# Minibinder variants against the ribonuclease P protein component

The target was the ribonuclease P protein component from Candidatus Woesebacteria.

Target sequence: MLPHRYSLAQEREFARVKKEGKTLQSESFGASFIYEGENIPSRFGFIVSNKISKLAVERNRIKRAMKEGVRGMLEKVDFGFLAVFFAKPTATKRTGEEITNEVKEVITKII

Starting binder: SDEAVREAKRLFENEGGSADDILAVLFSYEELSADSFREINRLIRKAAERNGDFDVPFEFIEP

Here is the predicted structure of the unmutated complex.
């Protein structure tokens, strides 16, 4: 479970990450991010569109798996990051554990 | 004008067009004009306001 205080929720926060961020691509998702300095709490956004799957249970599965990857790495990314994870169609062909581990690997490249 | 804005407008107007779908457009196009960027973000906000959906990425963070 990723606590709500880490949620990126405002339109302008997503817009800022898009405009100013760097993007890394992975098999199941892309990740765009900014580092703002160690005194600013991190925030994370997760996008799984209907284009990825029309089944809400499947979109929720993917989103939860991505959130779990961030939660498992919080000791390393607790501060300074503003990041958006956006799913690719290939995510539907991966288990939750595989997606979770992909997120952890991308985070190690970001830090 | 921009293909991204046309796609975002189509998603906004069609049944099932969620803030997530329009956000995906925002992140899928590498380069957007200032006007296109602004218009797509406007549509995202409107979609989020229209649809209190569990899958909407605009969850307001409460202090």
């Amino acid at each position: 479970m990723l606590p709500h205080r880490y949620s990126l929720a405002q339109e302008r926060e997503f817009a800022r990450v898009k405009k100013e961020g760097k993007t890394l691509q992975s098999e199941s998702f892309g990740a765009s991010f900014i580092y703002e300095g160690e005194n600013i709490p991190s925030r994370f956004g997760f996008i799984v569109s209907n284009k990825i799957s029309k089944l809400a249970v499947e979109r929720n599965r993917i989103k939860r798996a991505m959130k779990e990857g961030v939660r498992g790495m919080l000791e390393k990314v607790d501060f300074g990051f503003l990041a958006v994870f956006f799913a690719k169609p290939t995510a539907t062909k991966r288990t939750g554990e595989e997606i979770t581990n992909e997120v952890k690997e991308v985070i190690t490249k970001i830090i | 004008s921009d293909e991204a804005v046309r796609e975002a407008k189509r998603l906004f107007e069609n049944e099932g067009g969620s803030a997530d779908d329009i956000l995906a457009v925002l992140f899928s196009y590498e380069e957007l004009s200032a006007d296109s960027f602004r218009e797509i973000n406007r549509l995202i906000r409107k979609a989020a306001e229209r649809n209190g959906d569990f899958d909407v990425p605009f969850e307001f963070i409460e202090p």

All structures and binding outcomes below were predicted by a model, and none were measured.

## 1. Leucine 26 to glutamine

The first variant changed leucine 26 to glutamine, and the predicted verdict was destabilizing for binding. In the parent, at this point the starting design, Leu26 sat on the binder's second helix, lay against target Lys18 and hydrogen-bonded to it through the backbone. The variant could not be placed reliably on the target. A polar glutamine was probably a poorer partner than leucine for the hydrocarbon stem of that lysine.

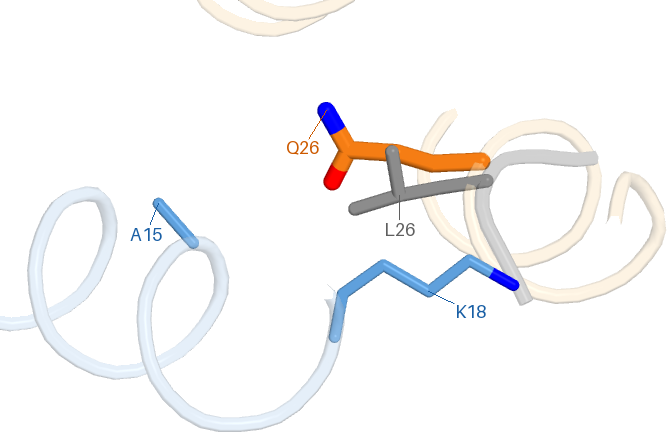
Leucine 26 to glutamine near target Ala15 and Lys18, with the old side chain in gray, the new one in orange and target residues in blue. In every panel, a dashed line is a polar contact in that particular model; the text goes by what most predictions agree on, which may be fewer bonds.

## 2. Alanine 24 to leucine

With alanine 24 changed to leucine, modelled binding worsened. Ala24, also on the second helix, had only grazed target Ile47 and Ser49. The model found no dependable bound arrangement for the variant. Light contact need not mean spare room, and the larger leucine may have kept the helix from settling against the target.

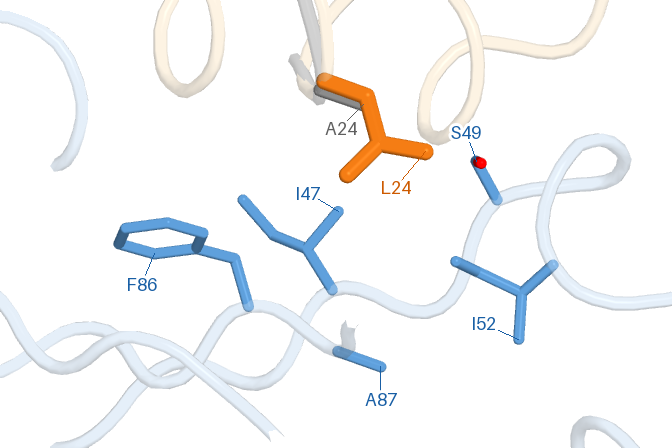
Alanine 24 to leucine, overlaid on the parent's pose, with target Ile47, Ser49, Ile52, Phe86 and Ala87.

## 3. Phenylalanine 27 to valine

The phenylalanine 27 to valine change seemed to hurt predicted binding. From the second helix, Phe27 had reached between a target helix (Phe14 and Lys18) and the target's sheet (Ser32, Ile47, Val84 and Phe86). With valine, the binder's position became uncertain. A short, branched side chain presumably could not fill the largely hydrophobic pocket that the ring had occupied.

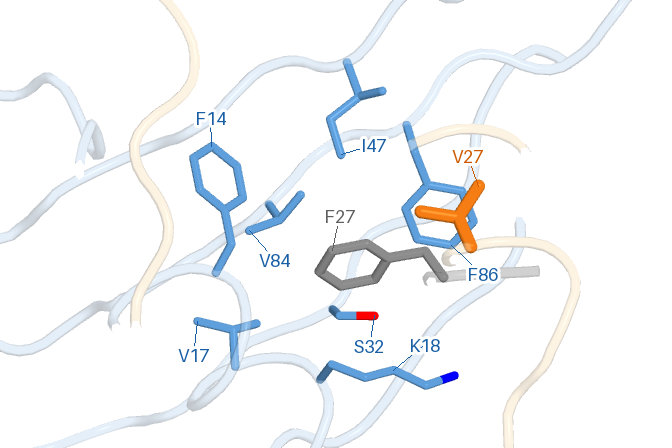
Phenylalanine 27 to valine, overlaid on the parent's pose, among target Phe14, Val17, Lys18, Ser32, Ile47, Val84 and Phe86.

## 4. Glutamate 30 to aspartate

Glutamate 30 to aspartate was evaluated, and the computed call was neutral. Both acids only brushed target Lys18 from the loop after the binder's second helix. The binder moved, with its Phe27 picking up target Val17 and its Phe58 losing target Gln10. Shortening a peripheral side chain while keeping its charge apparently mattered little, and the parent was kept.

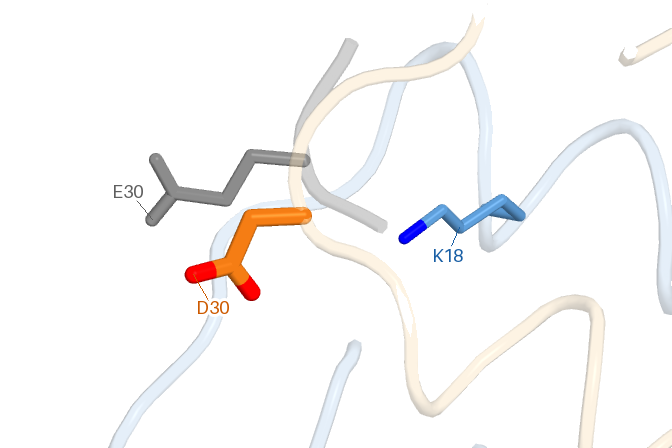
Glutamate 30 to aspartate beside target Lys18.

## 5. Phenylalanine 27 to leucine

For phenylalanine 27 to leucine, the predicted verdict was destabilizing. As with valine, the ring's contacts with target Phe14, Ile47, Phe86 and their neighbours gave way to an unreliable pose. Leucine is longer than valine and comparably greasy, so hydrophobicity alone appeared insufficient. The pocket probably needed the volume or the flat face of an aromatic ring.

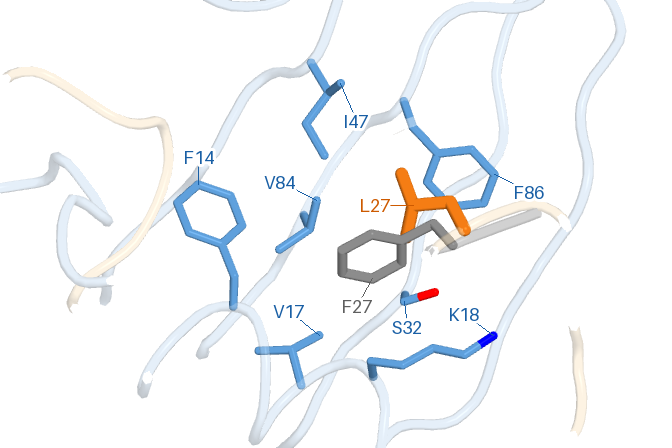
Phenylalanine 27 to leucine, overlaid on the parent's pose, among target Phe14, Val17, Lys18, Ser32, Ile47, Val84 and Phe86.

## 6. Tyrosine 29 to histidine

When tyrosine 29 was changed to histidine, modelled binding held. Tyr29, a loop residue, had hydrogen-bonded to target Lys18 through its backbone, which another side chain could in principle preserve. The variant's placement was uncertain, however, so the survival of that bond could not be confirmed. The parent stayed.

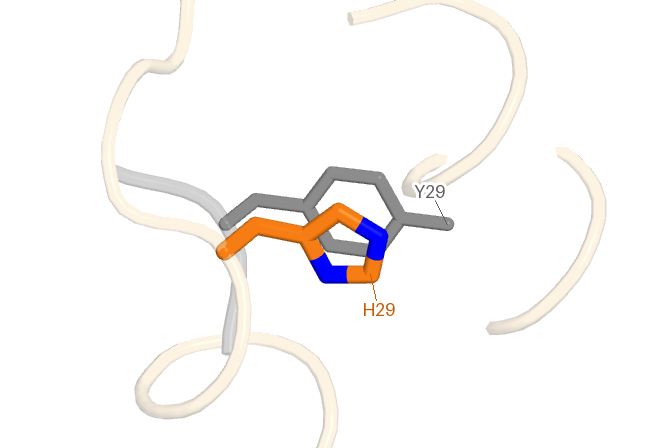
Tyrosine 29 to histidine, with no target residue near enough to be drawn.

## 7. Asparagine 41 to arginine

The asparagine 41 to arginine change appeared to weaken predicted binding. Asn41, on the binder's third helix, had rested against target Glu11. An arginine might have paired with that acid, but no trustworthy complex emerged. Its length, or repulsion from the neighbouring target Arg12, may have outweighed any attraction.

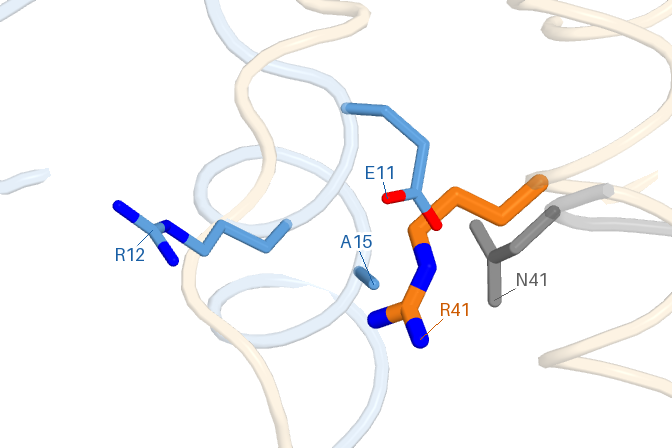
Asparagine 41 to arginine, overlaid on the parent's pose, near target Glu11, Arg12 and Ala15.

## 8. Glutamate 30 to lysine

On evaluation, glutamate 30 to lysine was called unfavorable for predicted binding. Glu30 had made only glancing contact with target Lys18, yet the variant had no well-defined position on the target. Since aspartate had been tolerated here, the likely cause was the reversal of charge, which would put one lysine close to another.

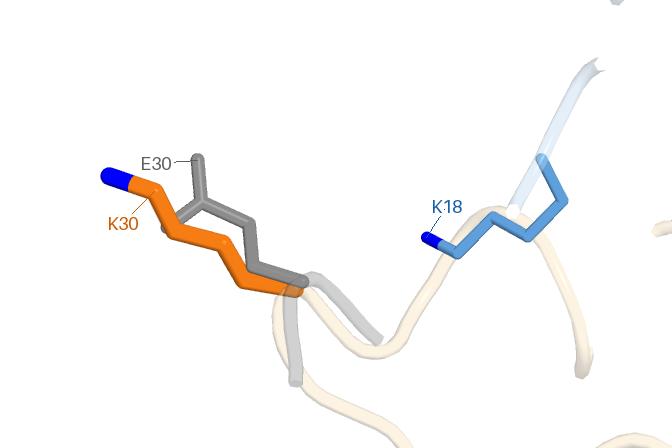
Glutamate 30 to lysine, overlaid on the parent's pose, beside target Lys18.

## 9. Phenylalanine 58 to leucine

The next change was phenylalanine 58 to leucine, and the predicted verdict was stabilizing for binding. Phe58, in the binder's C-terminal tail, had lain across target Ala9, Gln10, Glu11 and Phe14, whereas Leu58 only skimmed target His4. Elsewhere, binder Phe27 gained contact with target Val17.

The contacts did not readily explain the gain, since position 58 touched less than before and the Val17 contact had also appeared in the neutral Asp30 variant. This variant became the parent.

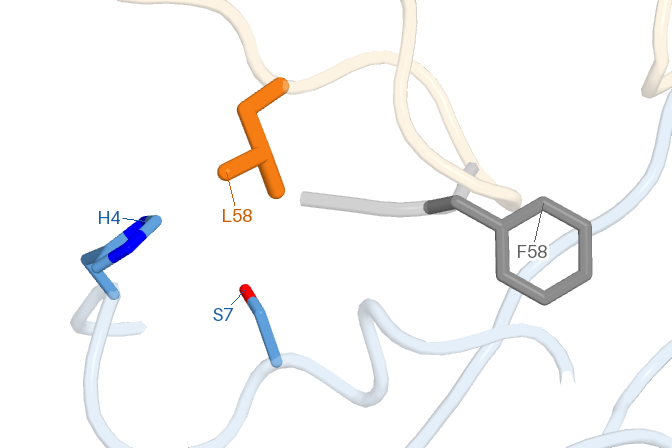
Phenylalanine 58 to leucine, with the old binder overlaid on the new pose, near target His4 and Ser7.

## 10. Isoleucine 44 to tyrosine

Changing isoleucine 44 to tyrosine made modelled binding worse. In the new parent, Ile44 on the third helix leaned on target Glu11. The tyrosine variant could not be docked with any certainty. Its bulkier ring may have crowded that glutamate or disturbed the packing of the binder's own helices.

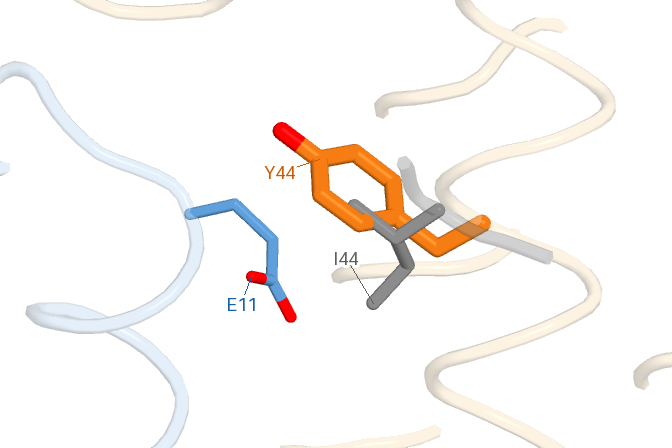
Isoleucine 44 to tyrosine beside target Glu11.

## 11. Isoleucine 61 to valine

The isoleucine 61 to valine change seemed to do nothing to predicted binding. Neither residue kept a lasting contact with the target from this position in the tail. Removing one carbon from a side chain that was not engaged in this pose would be expected to cost little, and the parent was retained.

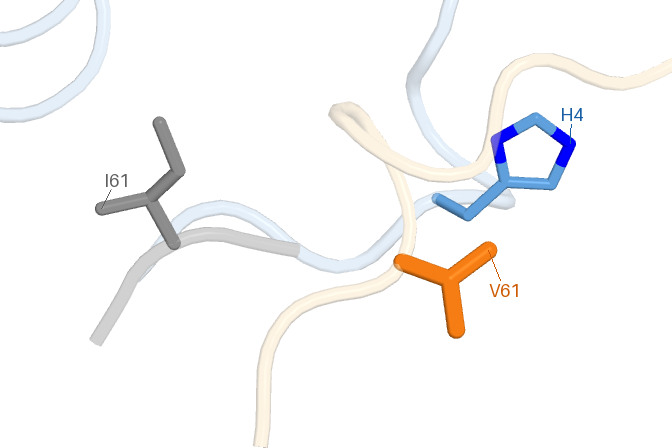
Isoleucine 61 to valine, with the old binder overlaid on the new pose, near target His4.

## 12. Leucine 23 to tyrosine

Leucine 23 to tyrosine was assessed, and the computed call was strongly unfavorable. Leu23 had been seated against target Phe14 and Ile47, one helical turn from binder Phe27. The variant lacked a credible bound pose. A long, rigid ring probably did not fit where leucine had, and may have levered the second helix away from the target.

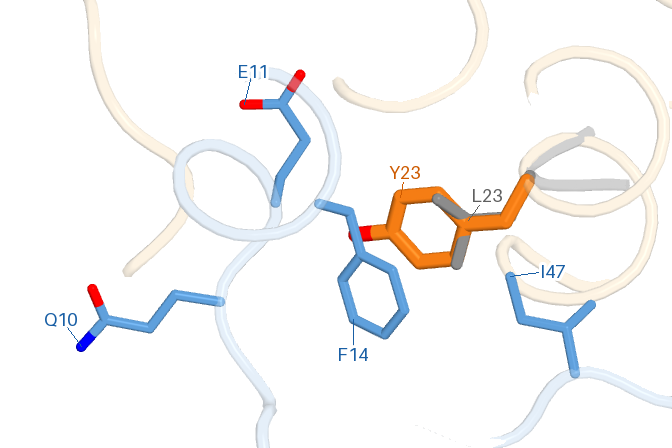
Leucine 23 to tyrosine among target Gln10, Glu11, Phe14 and Ile47.

## 13. Aspartate 20 to glutamate

For aspartate 20 to glutamate, the predicted verdict was stabilizing. In the parent, Asp20 on the second helix made only a salt bridge to target Lys63. Glu20 kept that bridge, lay against target Ile47 and Val48, and hydrogen-bonded to the Val48 backbone. The extra methylene probably let the carboxylate reach both the lysine and the main chain. The change was carried into the new parent alongside Leu58.

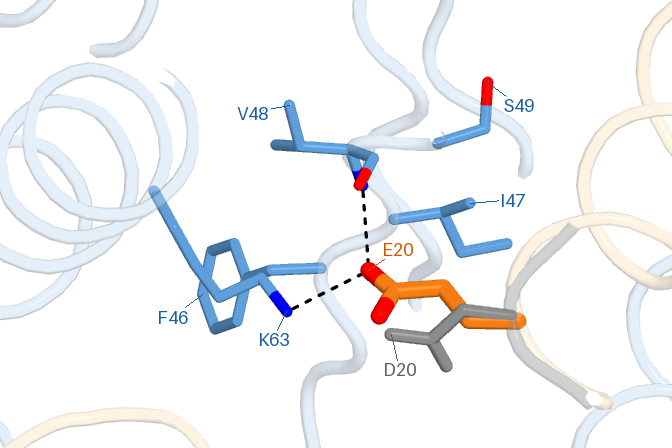
Aspartate 20 to glutamate near target Phe46, Ile47, Val48, Ser49 and Lys63.

## 14. Leucine 23 to phenylalanine

With leucine 23 changed to phenylalanine, modelled binding worsened sharply. Leucine's fit against target Phe14 and Ile47 again gave way to an uncertain placement. Phenylalanine lacks tyrosine's hydroxyl, so the two results together pointed to the size and shape of the ring, more than polarity, as the problem.

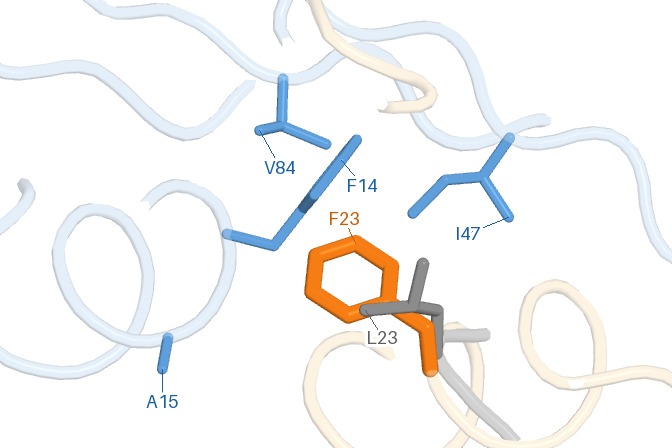
Leucine 23 to phenylalanine, overlaid on the parent's pose, among target Phe14, Ala15, Ile47 and Val84.

## 15. Glutamate 62 to phenylalanine

The glutamate 62 to phenylalanine change appeared to leave predicted binding as it was. Glu62, near the end of the tail, had no persistent partner on the target. Phe62 settled against target Glu11, while binder Leu23 lost touch with target Ile47. A ring resting on a charged surface residue probably offered little, and the change was not kept.

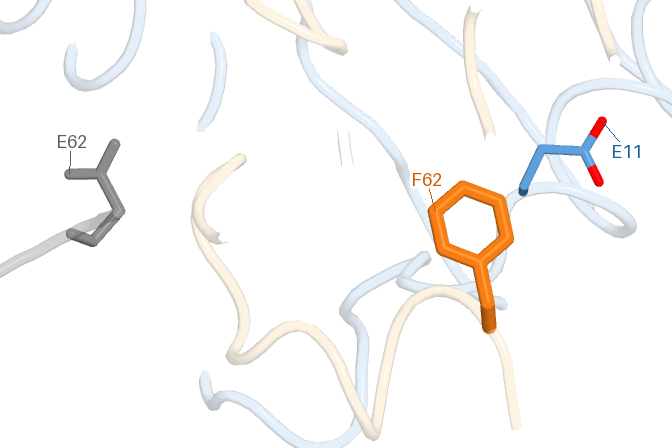
Glutamate 62 to phenylalanine, with the old binder overlaid on the new pose, beside target Glu11.

## 16. Glutamate 20 to alanine

Glutamate 20 to alanine was evaluated, and the computed call was strongly unfavorable. Alanine gave up the salt bridge to target Lys63, the hydrogen bond to the target's Val48 backbone and the close packing, leaving only faint contact with target Ile47 and Ser49. The binder shifted, and its Ile44 came against target Glu11 without making up the loss. Taken with the aspartate result, this suggested that both the acid and its reach mattered.

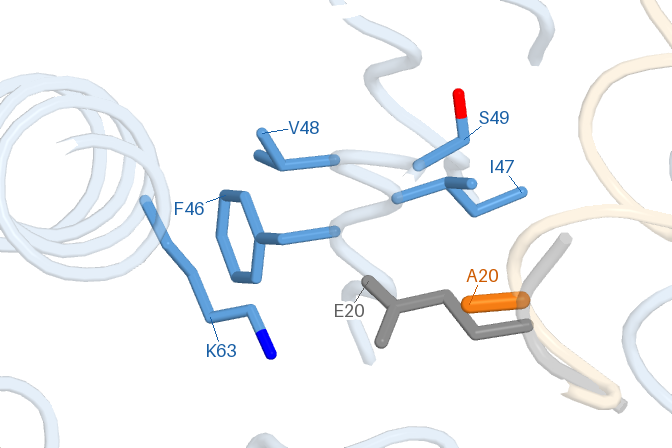
Glutamate 20 to alanine near target Phe46, Ile47, Val48, Ser49 and Lys63.

## 17. Phenylalanine 37 to tyrosine

The predicted verdict on phenylalanine 37 to tyrosine was neutral for binding. Phe37, on the third helix, had covered target Ala15, Lys18 and Lys19. Tyr37 kept those contacts and added a hydrogen bond to the Ala15 backbone, while binder Leu23 slipped off target Ile47. The new bond may merely have replaced one to water, and the parent was unchanged.

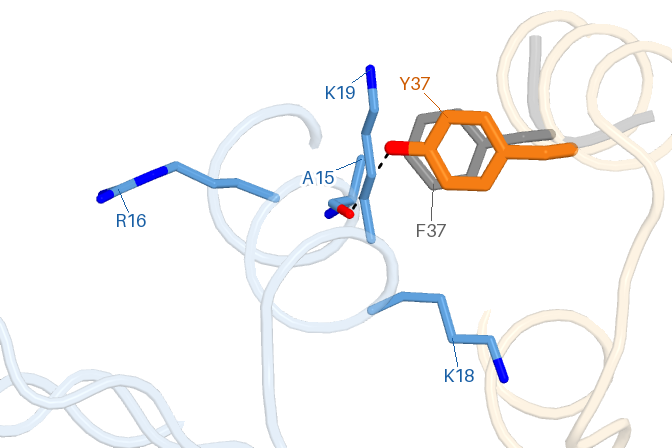
Phenylalanine 37 to tyrosine near target Ala15, Arg16, Lys18 and Lys19.

## 18. Proline 57 to glutamate

When proline 57 was changed to glutamate, modelled binding improved greatly. Pro57, in the tail, had made no stable contact with the target, whereas Glu57 hydrogen-bonded to target Tyr6. The pose also moved: binder Arg45 met target Leu8, and binder Leu58 nestled against target Glu13 and Leu82, although binder Leu23 lost target Ile47.

Removing proline's backbone constraint may have let the tail lie along the target. That effect could not be separated from the contribution of the new acid. The change was kept.

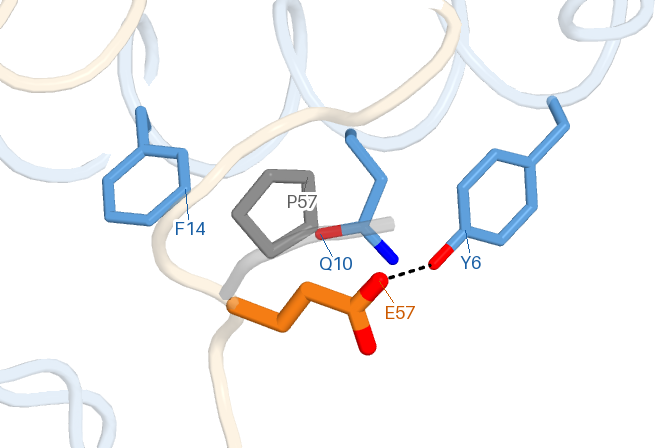
Proline 57 to glutamate, with the old binder overlaid on the new pose, near target Tyr6, Gln10 and Phe14.

## The best design

The last variant was the best overall, combining phenylalanine 58 to leucine, aspartate 20 to glutamate and proline 57 to glutamate. It was predicted to bind far better than the starting design, with a confidently modelled interface.

Final binder: SDEAVREAKRLFENEGGSAEDILAVLFSYEELSADSFREINRLIRKAAERNGDFDVELEFIEP

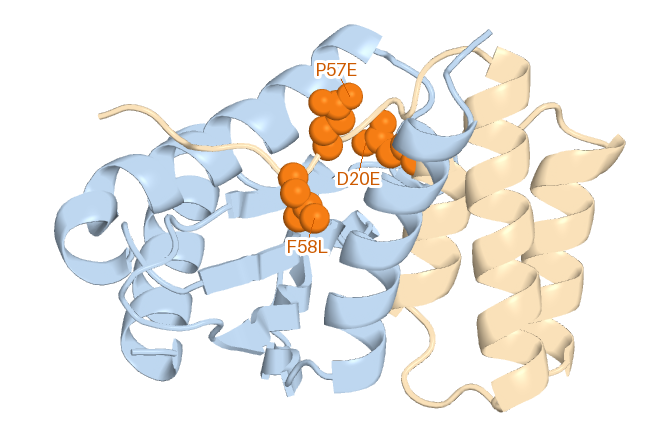
The final complex, with the target in pale blue, the binder in pale orange and the side chains that differ from the start as orange spheres.

## What the predictions favored for this target

The predictions favored a helix laid against the hydrophobic patch around target Phe14 and Ile47. On the binder, this called for an aromatic ring at 27, leucine at 23 and 26, and a small residue at 24. Position 20 did best as glutamate, reaching target Lys63 and the Val48 backbone, while binder Asp21 hydrogen-bonded to target Asn50. Near target Lys18, either acid served at binder position 30, and either phenylalanine or tyrosine at 37.

The tail did best with glutamate at 57 and leucine at 58. In the final model, binder Phe54, Val56 and Leu58 gathered around target Phe14. Binder Glu59 paired backbone to backbone with target Phe44 and formed a salt bridge to target Lys67, and binder Ile61 lay among target Phe44, Phe46, Val70, Arg71 and Leu74. Positions 61 and 62 had been varied only before they made these sorts of contacts, so their earlier tolerance may not carry over.

The binder changes that the predictions disfavored most were aromatic rings at 23 and loss of the acid at 20. They also argued against smaller aliphatic residues at 27, added bulk at 24 or 44, glutamine at 26, a positive charge at 30 or 41, and keeping proline at 57.